The starting design is a 70-residue helical minibinder that lays its first and third helices against a response regulatory domain-containing protein from Brevundimonas. Nothing here is measured: every structure and every effect on binding is computed.

Target: MLILHVDDDEGIRALTELAFSLGGHGTVRSAASGAEAISVLESGTRPDVILLDVMMPELDGPGVLAQIRTLADHGETPVIFMTAQTQDHELNRLVALGSIGVIIKPFDPLTLAERVRGMLGDSPP

Starting binder: SEEEDREAVRELWELYWRLRERGFGDEELVEEARRYIRELRGMPVSDEIRKFADLLENMIEEGEREARRR

Computed backbone of the complex, before any changes:
């Protein structure tokens, strides 16, 4: 499973890579911004899922999702938002934008891979 | 060992989020984090854990520099 993880926080990027490495559940490609994420996708990278931070400078998570959906090869790639906000209306809004789920930060690094697979709803490699 | 890596990642994650919330110049939390990082050096953990511990230590140093510039 190839994951594209988008977050402007260096520590969260590093911990997320470590979480998937220790769980043996996937390879993480990280991007520090929405612009970098789009560049990675345009370069031919085909992730199975995108973990997308909501609050980022310049182009936020919802804005990145909108751009991803315009790409010919990535318009249906599953997206999971990652947010520090816990209000129900915000969580419902993120799902309504077309994500398959939301992960609230801080998350447990030892269960992250399992949660992501559960949101994808299948187990075939 | 994988058991020690798993314990380390959980502890480092908790320390990271507390530092993020309270500031990377918080003296009490920095002492706790540095003490744990020192303990990790004696543990049979993977290089990936050690690299993250080094990153965390660098973030602490930068946070302390920023506090002094005020």
């Amino acid at each position: 499973m190839l994951i594209l993880h988008v977050d402007d926080d260096e520590g969260i990027r590093a911990l997320t890579e470590l979480a998937f490495s220790l769980g043996g559940h996937g390879t993480v490609r990280s991007a520090a911004s929405g612009a970098e994420a789009i560049s990675v996708l345009e370069s031919g990278t085909r992730p199975d899922v995108i973990l997308l931070d909501v609050m980022m400078p310049e182009l936020d998570g919802p804005g990145v999702l909108a751009q991803i959906r315009t790409l010919a090869d990535h318009g249906e790639t599953p997206v999971i938002f990652m947010t520090a906000q816990t209000q129900d209306h915000e969580l419902n809004r993120l799902v309504a934008l077309g994500s398959i789920g939301v992960i609230i930060k801080p998350f447990d690094p030892l269960t992250l891979a399992e949660r992501v697979r559960g949101m994808l709803g299948d187990s075939p490699p | 060992s994988e058991e020690e890596d798993r314990e380390a990642v959980r502890e480092l994650w908790e320390l990271y989020w507390r530092l993020r919330e309270r500031g990377f110049g918080d003296e009490e939390l920095v002492e706790e984090a540095r003490r744990y990082i020192r303990e990790l050096r004696g543990m049979p953990v993977s290089d990936e854990i050690r690299k993250f511990a080094d990153l965390l230590e660098n973030m602490i140093e930068e946070g302390e520099r920023e506090a002094r510039r005020r």

On the binder's helix 1, Val9 sits among the target's Leu18, Leu22, Pro109 and Leu110. Binder Trp13 lies against target Leu15 and the loop from Pro106 to Pro109, hydrogen bonding to the backbone of Phe107, while binder Tyr16 and Arg20 reach target Asp9. Helix 3 runs along the target helix bearing Glu10, Gly11, Ala14 and Leu18. Each trial alters the incumbent, the best binder so far, and is judged against it.

What does R6Y+E48F do, given that binder Arg6 rests on target Leu110 and binder Glu48 only grazes target Leu18 and Ser21?

Prediction: Computed binding goes down. Tyr6 touches target Leu22 as well as Leu110, and Phe48 settles on Leu18. These added contacts leave the loss unexplained.

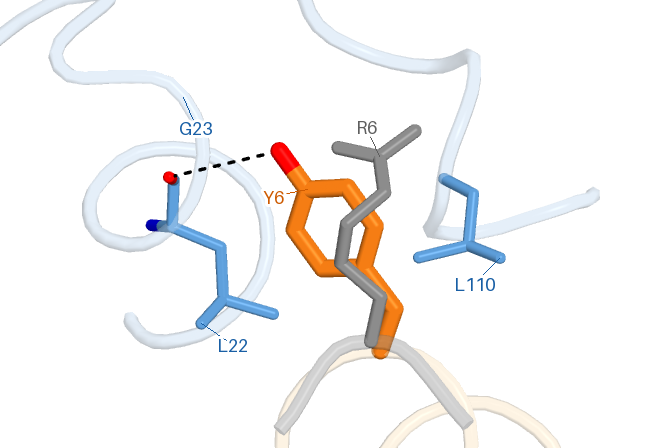
R6Y near target Leu22, Gly23 and Leu110, with the old side chain gray, the new one orange and target residues blue. These views use one predicted model apiece and draw its polar contacts as dashes; the discussion ignores those that don't recur across predictions.

Binder Arg20 forms a salt bridge with target Asp9, and binder Leu55 leans on target Glu10. How does R20P+L55M fare?

Prediction: The pair is predicted to impair binding. Met55 reaches target Glu10 and Gly11, but Pro20 makes no lasting contact and binder Met59 leaves Glu10. Proline removes the salt bridge and lacks a backbone amide hydrogen, so it may also distort the helix.

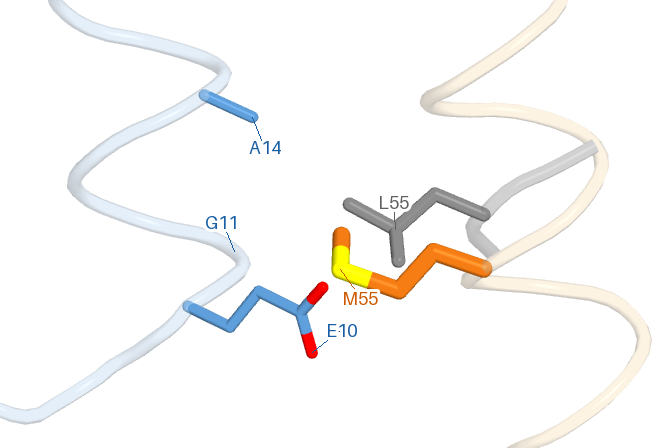
L55M beside target Glu10, Gly11 and Ala14.

Binder Val9 occupies its hydrophobic patch, Ile49 touches target Leu18, and Phe52 covers target Gly11, Ala14 and Leu15. What follows from V9F+I49M+F52L?

Prediction: This is a predicted loss. Phe9 adds target Leu15 and Ala19, Met49 keeps Leu18, and Leu52 trades Gly11 for Leu18. Binder Arg6 loses target Leu110 and binder Trp13 loses target Pro106, suggesting that the reshaped surface shifts helix 1.

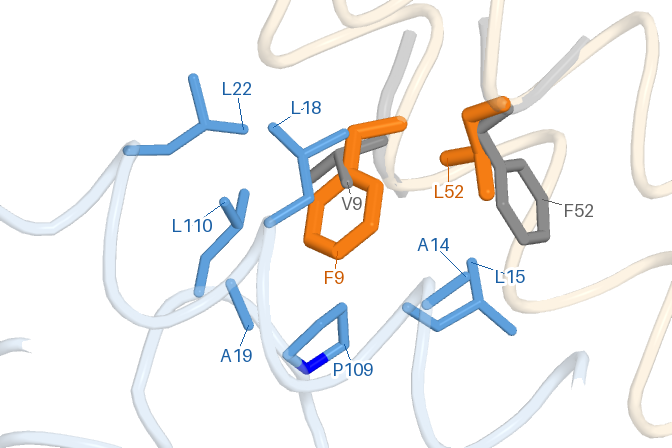
V9F and F52L among target Ala14, Leu15, Leu18, Ala19, Leu22, Pro109 and Leu110.

What about R6Q+E48N+L55A, where the binder's Arg6 meets target Leu110, Glu48 brushes target Leu18 and Ser21, and Leu55 meets target Glu10?

Prediction: The set is predicted to be damaging. Gln6 keeps Leu110 and Asn48 still skims Leu18, but Ala55 falls short of the target. That missing contact is a plausible cause.

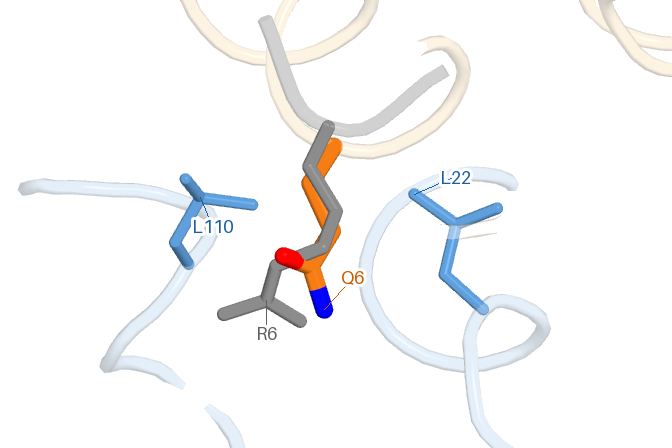
R6Q with target Leu22 and Leu110.

Binder Tyr16 hydrogen bonds to target Asp9 and touches Gly11 and Leu15; binder Trp17 lies on target Lys105 and Pro106; binder Arg20 pairs with Asp9. Where does Y16W+W17F+R20I lead?

Prediction: It is predicted to destabilize the complex. Trp16 keeps the hydrogen bond but loses Leu15, Phe17 retains both partners, and Ile20 touches target Asp9 and Ile12 without a salt bridge. The altered ring shapes may fit less well, though no substitution is isolated.

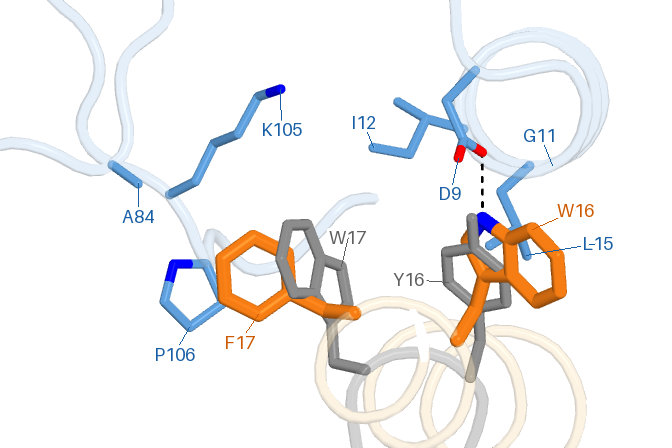
Y16W and W17F facing target Asp9, Gly11, Ile12, Leu15, Ala84, Lys105 and Pro106.

Binder Asp47 and Asn58 have no steady hold on the target, while binder Met59 rests against target Glu10. What comes of D47P+N58R+M59K?

Prediction: Computed binding goes up, and all three substitutions enter the incumbent. Arg58 forms a salt bridge with Glu10, Lys59 only brushes it, and Pro47 stays clear. Binder Tyr16 also gains a hydrogen bond to the backbone of target Gly11. Positive charge beside this acidic edge probably helps.

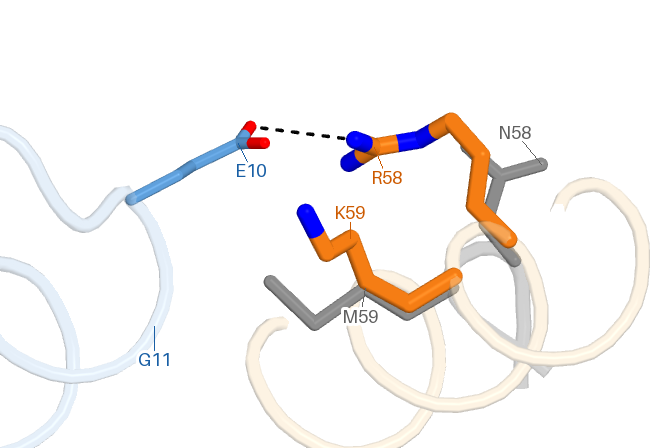
N58R and M59K near target Glu10 and Gly11.

Binder Tyr16 now hydrogen bonds to both target Asp9 and Gly11. Binder Arg20 pairs with Asp9, touches target Ile12 and lies near the like-charged target Lys105. How does the complex respond to Y16L+R20D?

Prediction: A large predicted loss follows. Leu16 touches only Gly11 and has no hydroxyl for hydrogen bonding, while Asp20 sets a negative charge beside Asp9. Lost bonds and new repulsion likely compound each other.

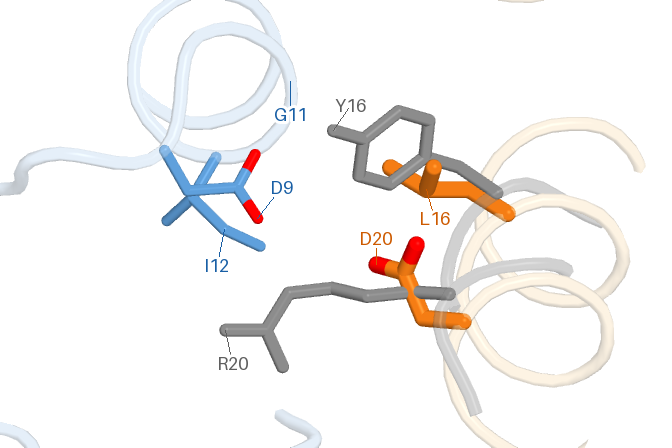
Y16L and R20D opposite target Asp9, Gly11 and Ile12.

What is the effect of R10N+F52A+L55Q, when the binder's Arg10 touches target Leu110, Phe52 spans target Gly11, Ala14 and Leu15, and Leu55 covers target Glu10 and Gly11?

Prediction: It is predicted to impair binding severely. Asn10 keeps Leu110, Gln55 moves to Ala14, and Ala52 merely grazes target Leu18. Binder Leu56 picks up Leu15, but binder Tyr16 loses its bond to Gly11. Small target residues leave room for a ring here, which alanine presumably cannot fill.

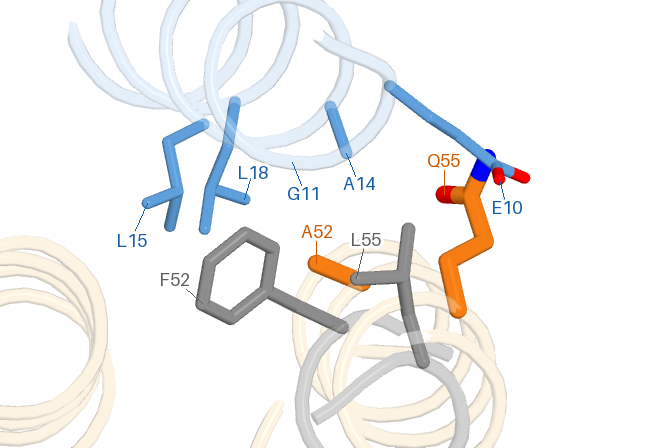
F52A and L55Q along target Glu10, Gly11, Ala14, Leu15 and Leu18.

Binder Glu48 skims target Leu18, and binder Phe52 lies over target Gly11, Ala14 and Leu15. What happens with E48F+F52H?

Prediction: Computed binding drops steeply. Phe48 meets Leu18, His52 exchanges Gly11 for Leu18, and binder Trp13 loses target Ile12 and Pro106. Histidine's smaller, more polar ring may suit this nonpolar surface poorly, although Phe48 could share the blame.

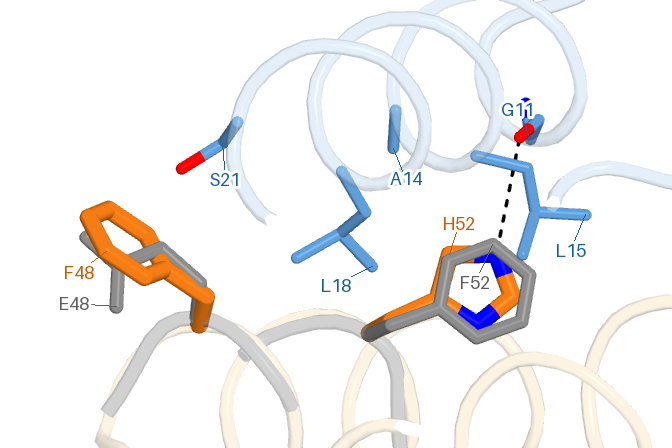
E48F and F52H with target Gly11, Ala14, Leu15, Leu18 and Ser21.

Binder Arg20 contacts target Asp9 and Ile12, and binder Glu21 has no regular partner on the target. What should we expect of R20Y+E21Q?

Prediction: The pair is predicted to be tolerated, with binding about level, and the incumbent stays. Tyr20 touches both residues without a salt bridge, and Gln21 remains free. Binder Lys59 now pairs with Asp9 and binder Tyr16 reaches Ile12, which may compensate. Arginine's bridge thus looks replaceable.

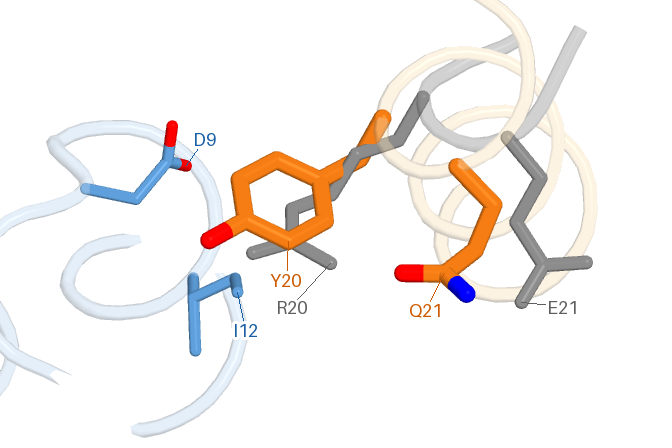
R20Y and E21Q with target Asp9 and Ile12.

The binder's Val9 touches target Leu18, Leu22 and Leu110, its Tyr16 bonds to target Asp9 and Gly11, and its Arg58 pairs with target Glu10. How does V9I+Y16F+R58H compare?

Prediction: The combination is predicted to be damaging. Ile9 swaps Leu18 for target Pro109, Phe16 touches Gly11 and Ile12 without hydrogen bonds, and His58 lets go of the target. Losing polar links to both acidic residues is the likeliest explanation.

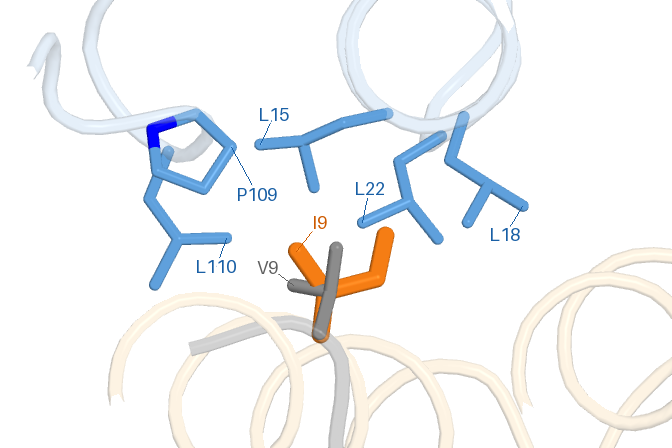
V9I amid target Leu15, Leu18, Leu22, Pro109 and Leu110.

And D5E+R6L+V9R, where binder Asp5 touches target Leu22, binder Arg6 touches target Leu110, and binder Val9 touches both along with target Leu18?

Prediction: These substitutions are predicted to destabilize the complex greatly. Glu5 loses contact, Leu6 meets Leu22 and Leu110, and Arg9 hydrogen bonds to target Ser21 and the Leu18 backbone. Those bonds probably cannot repay the cost of placing a charge among leucines.

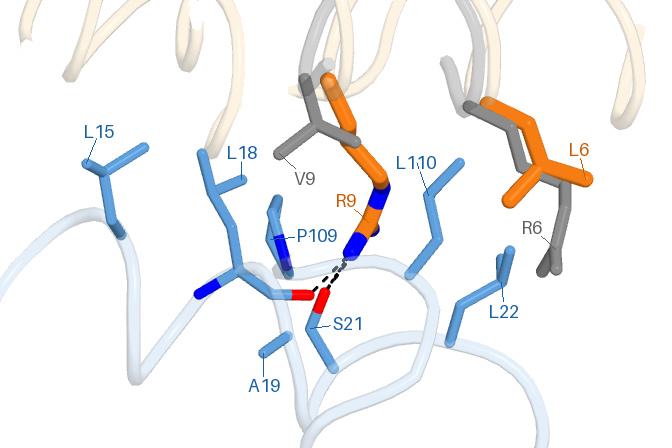
R6L and V9R near target Leu15, Leu18, Ala19, Ser21, Leu22, Pro109 and Leu110.

Binder Tyr16 and Phe52 both lie against target Gly11, the first also bonding to target Asp9 and the second covering target Ala14 and Leu15. What does Y16A+F52G bring?

Prediction: The predicted loss is large. The binder has no reliable placement, so new contacts cannot be read. Removing both rings presumably strips away much of the matching surface, and glycine may loosen helix 3.

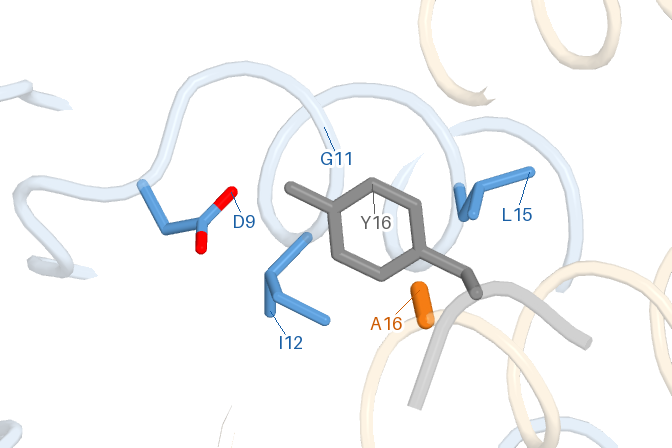
Y16A with target Asp9, Gly11, Ile12 and Leu15.

What about R6E+V9L+F52Y, with the binder's Arg6 on target Leu110, Val9 on target Leu18, Leu22 and Leu110, and Phe52 on target Gly11, Ala14 and Leu15?

Prediction: The trio is predicted to improve binding and is carried forward. Glu6 keeps Leu110, and Leu9 touches target Leu15, Leu18 and Pro109. Tyr52 retains the ring's contacts, adds Leu18 and hydrogen bonds to the Gly11 backbone. Binder Arg10 regains a salt bridge it had at the start with target Asp108, while binder Ile49 leaves Leu18. Leucine's longer reach and tyrosine's hydroxyl may both contribute.

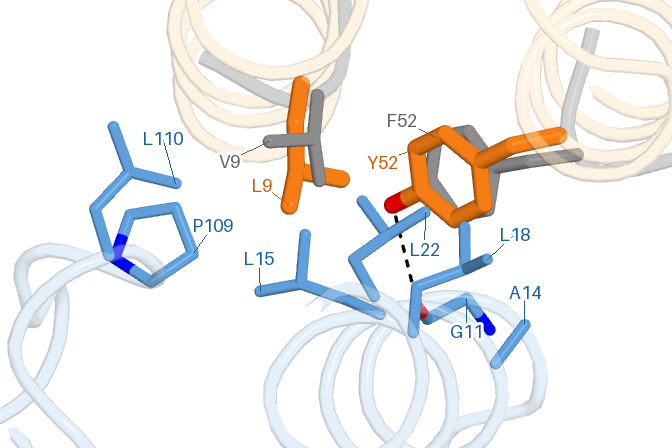
V9L and F52Y among target Gly11, Ala14, Leu15, Leu18, Leu22, Pro109 and Leu110.

Binder Leu9, Glu48 and Tyr52 now all touch target Leu18, with Leu9 also on target Leu15 and Pro109 and Tyr52 bonded to target Gly11. Which way does L9V+E48P+Y52F move things?

Prediction: Computed binding falls. Val9 touches only target Leu22 and Pro109, Pro48 hardly reaches Leu18, and Phe52 keeps the packing without the hydrogen bond. This supports a role for leucine or tyrosine, though the proline clouds the comparison.

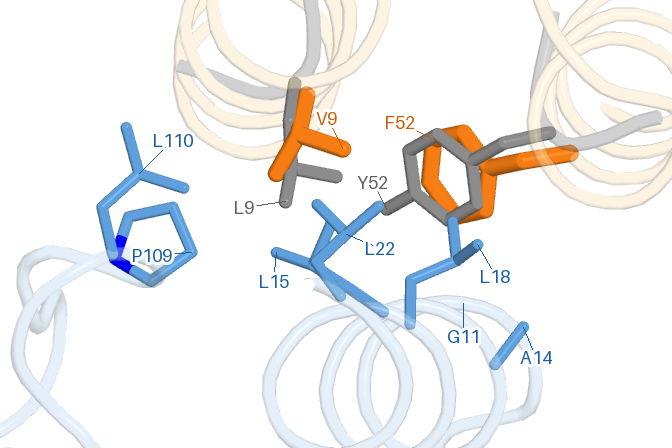
L9V and Y52F beside target Gly11, Ala14, Leu15, Leu18, Leu22, Pro109 and Leu110.

Neither binder Leu19 nor binder Glu61 makes steady contact with the target. What does L19N+E61R do?

Prediction: It is predicted to be advantageous, and both substitutions join the incumbent. Asn19 and Arg61 also stay off the target, so contacts do not explain the gain. An effect on the binder's own shape or overall charge is possible.

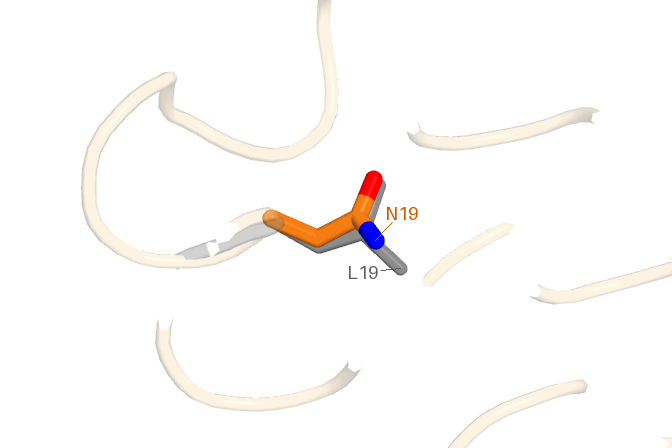
L19N, with no target residue close enough to draw.

Binder Tyr16 bonds to target Asp9 and Gly11, Trp17 spans target Ile12, Ala84, Lys105 and Pro106, and Leu55 covers target Glu10 and Gly11. How does Y16K+W17I+L55Q turn out?

Prediction: Computed binding goes down sharply, and the binder's position becomes too uncertain to assign contacts. Lysine could in principle pair with Asp9, but losing two broad rings and a leucine probably costs far more.

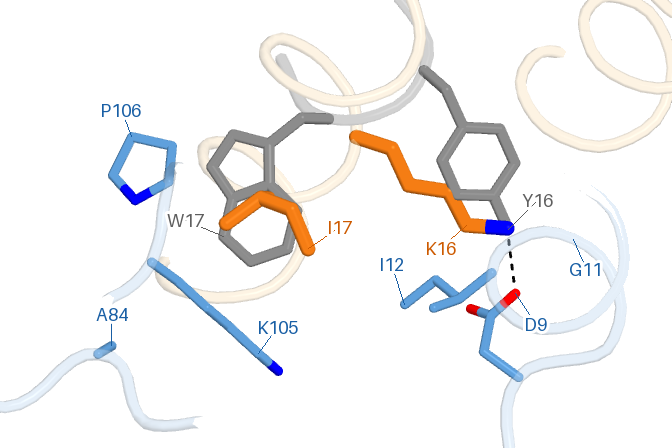
Y16K and W17I with target Asp9, Gly11, Ile12, Ala84, Lys105 and Pro106.

The best design overall therefore carries R6E+V9L+L19N+D47P+F52Y+N58R+M59K+E61R. It is predicted to bind far better than the starting design, with a confidently modelled interface.

Final binder: SEEEDEEALRELWELYWRNRERGFGDEELVEEARRYIRELRGMPVSPEIRKYADLLERKIREGEREARRR

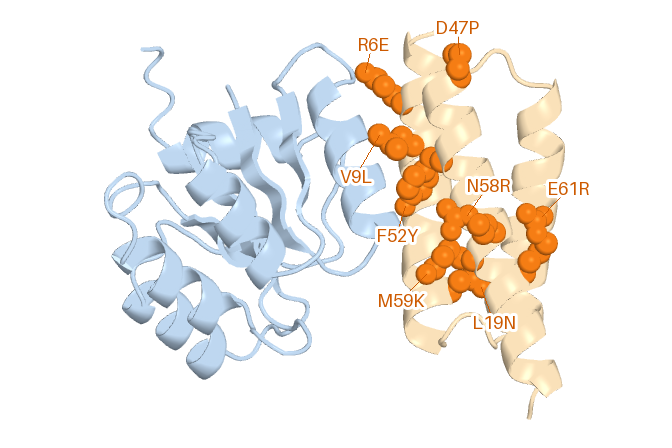
The final complex, with the target pale blue, the binder pale orange and side chains that differ from the start as orange spheres.

For this target, the predictions favor a nonpolar, aromatic center with polar links at its edges, although grouped substitutions leave each position's share uncertain. Binder position 9 suits leucine, set against target Leu15, Leu18, Leu22 and Pro109. Binder Trp13, never substituted, and Trp17 cover target Ile12 and the loop around Pro106. Tyrosines at binder positions 16 and 52 pack on target Gly11 and hydrogen bond to its backbone, with Tyr16 also holding target Asp9, and binder Leu55 covers Glu10 and Gly11.

At the edges, arginines at binder positions 10, 20 and 58 pair with target Asp108, Asp9 and Glu10 respectively, though tyrosine appears tolerated at 20. The predictions disfavor designs that shrink the side chains at binder positions 16, 52 or 55, put a charge at 9, or place proline or an acid at 20. Extra hydrophobic contact at the rim is no guarantee of a predicted gain.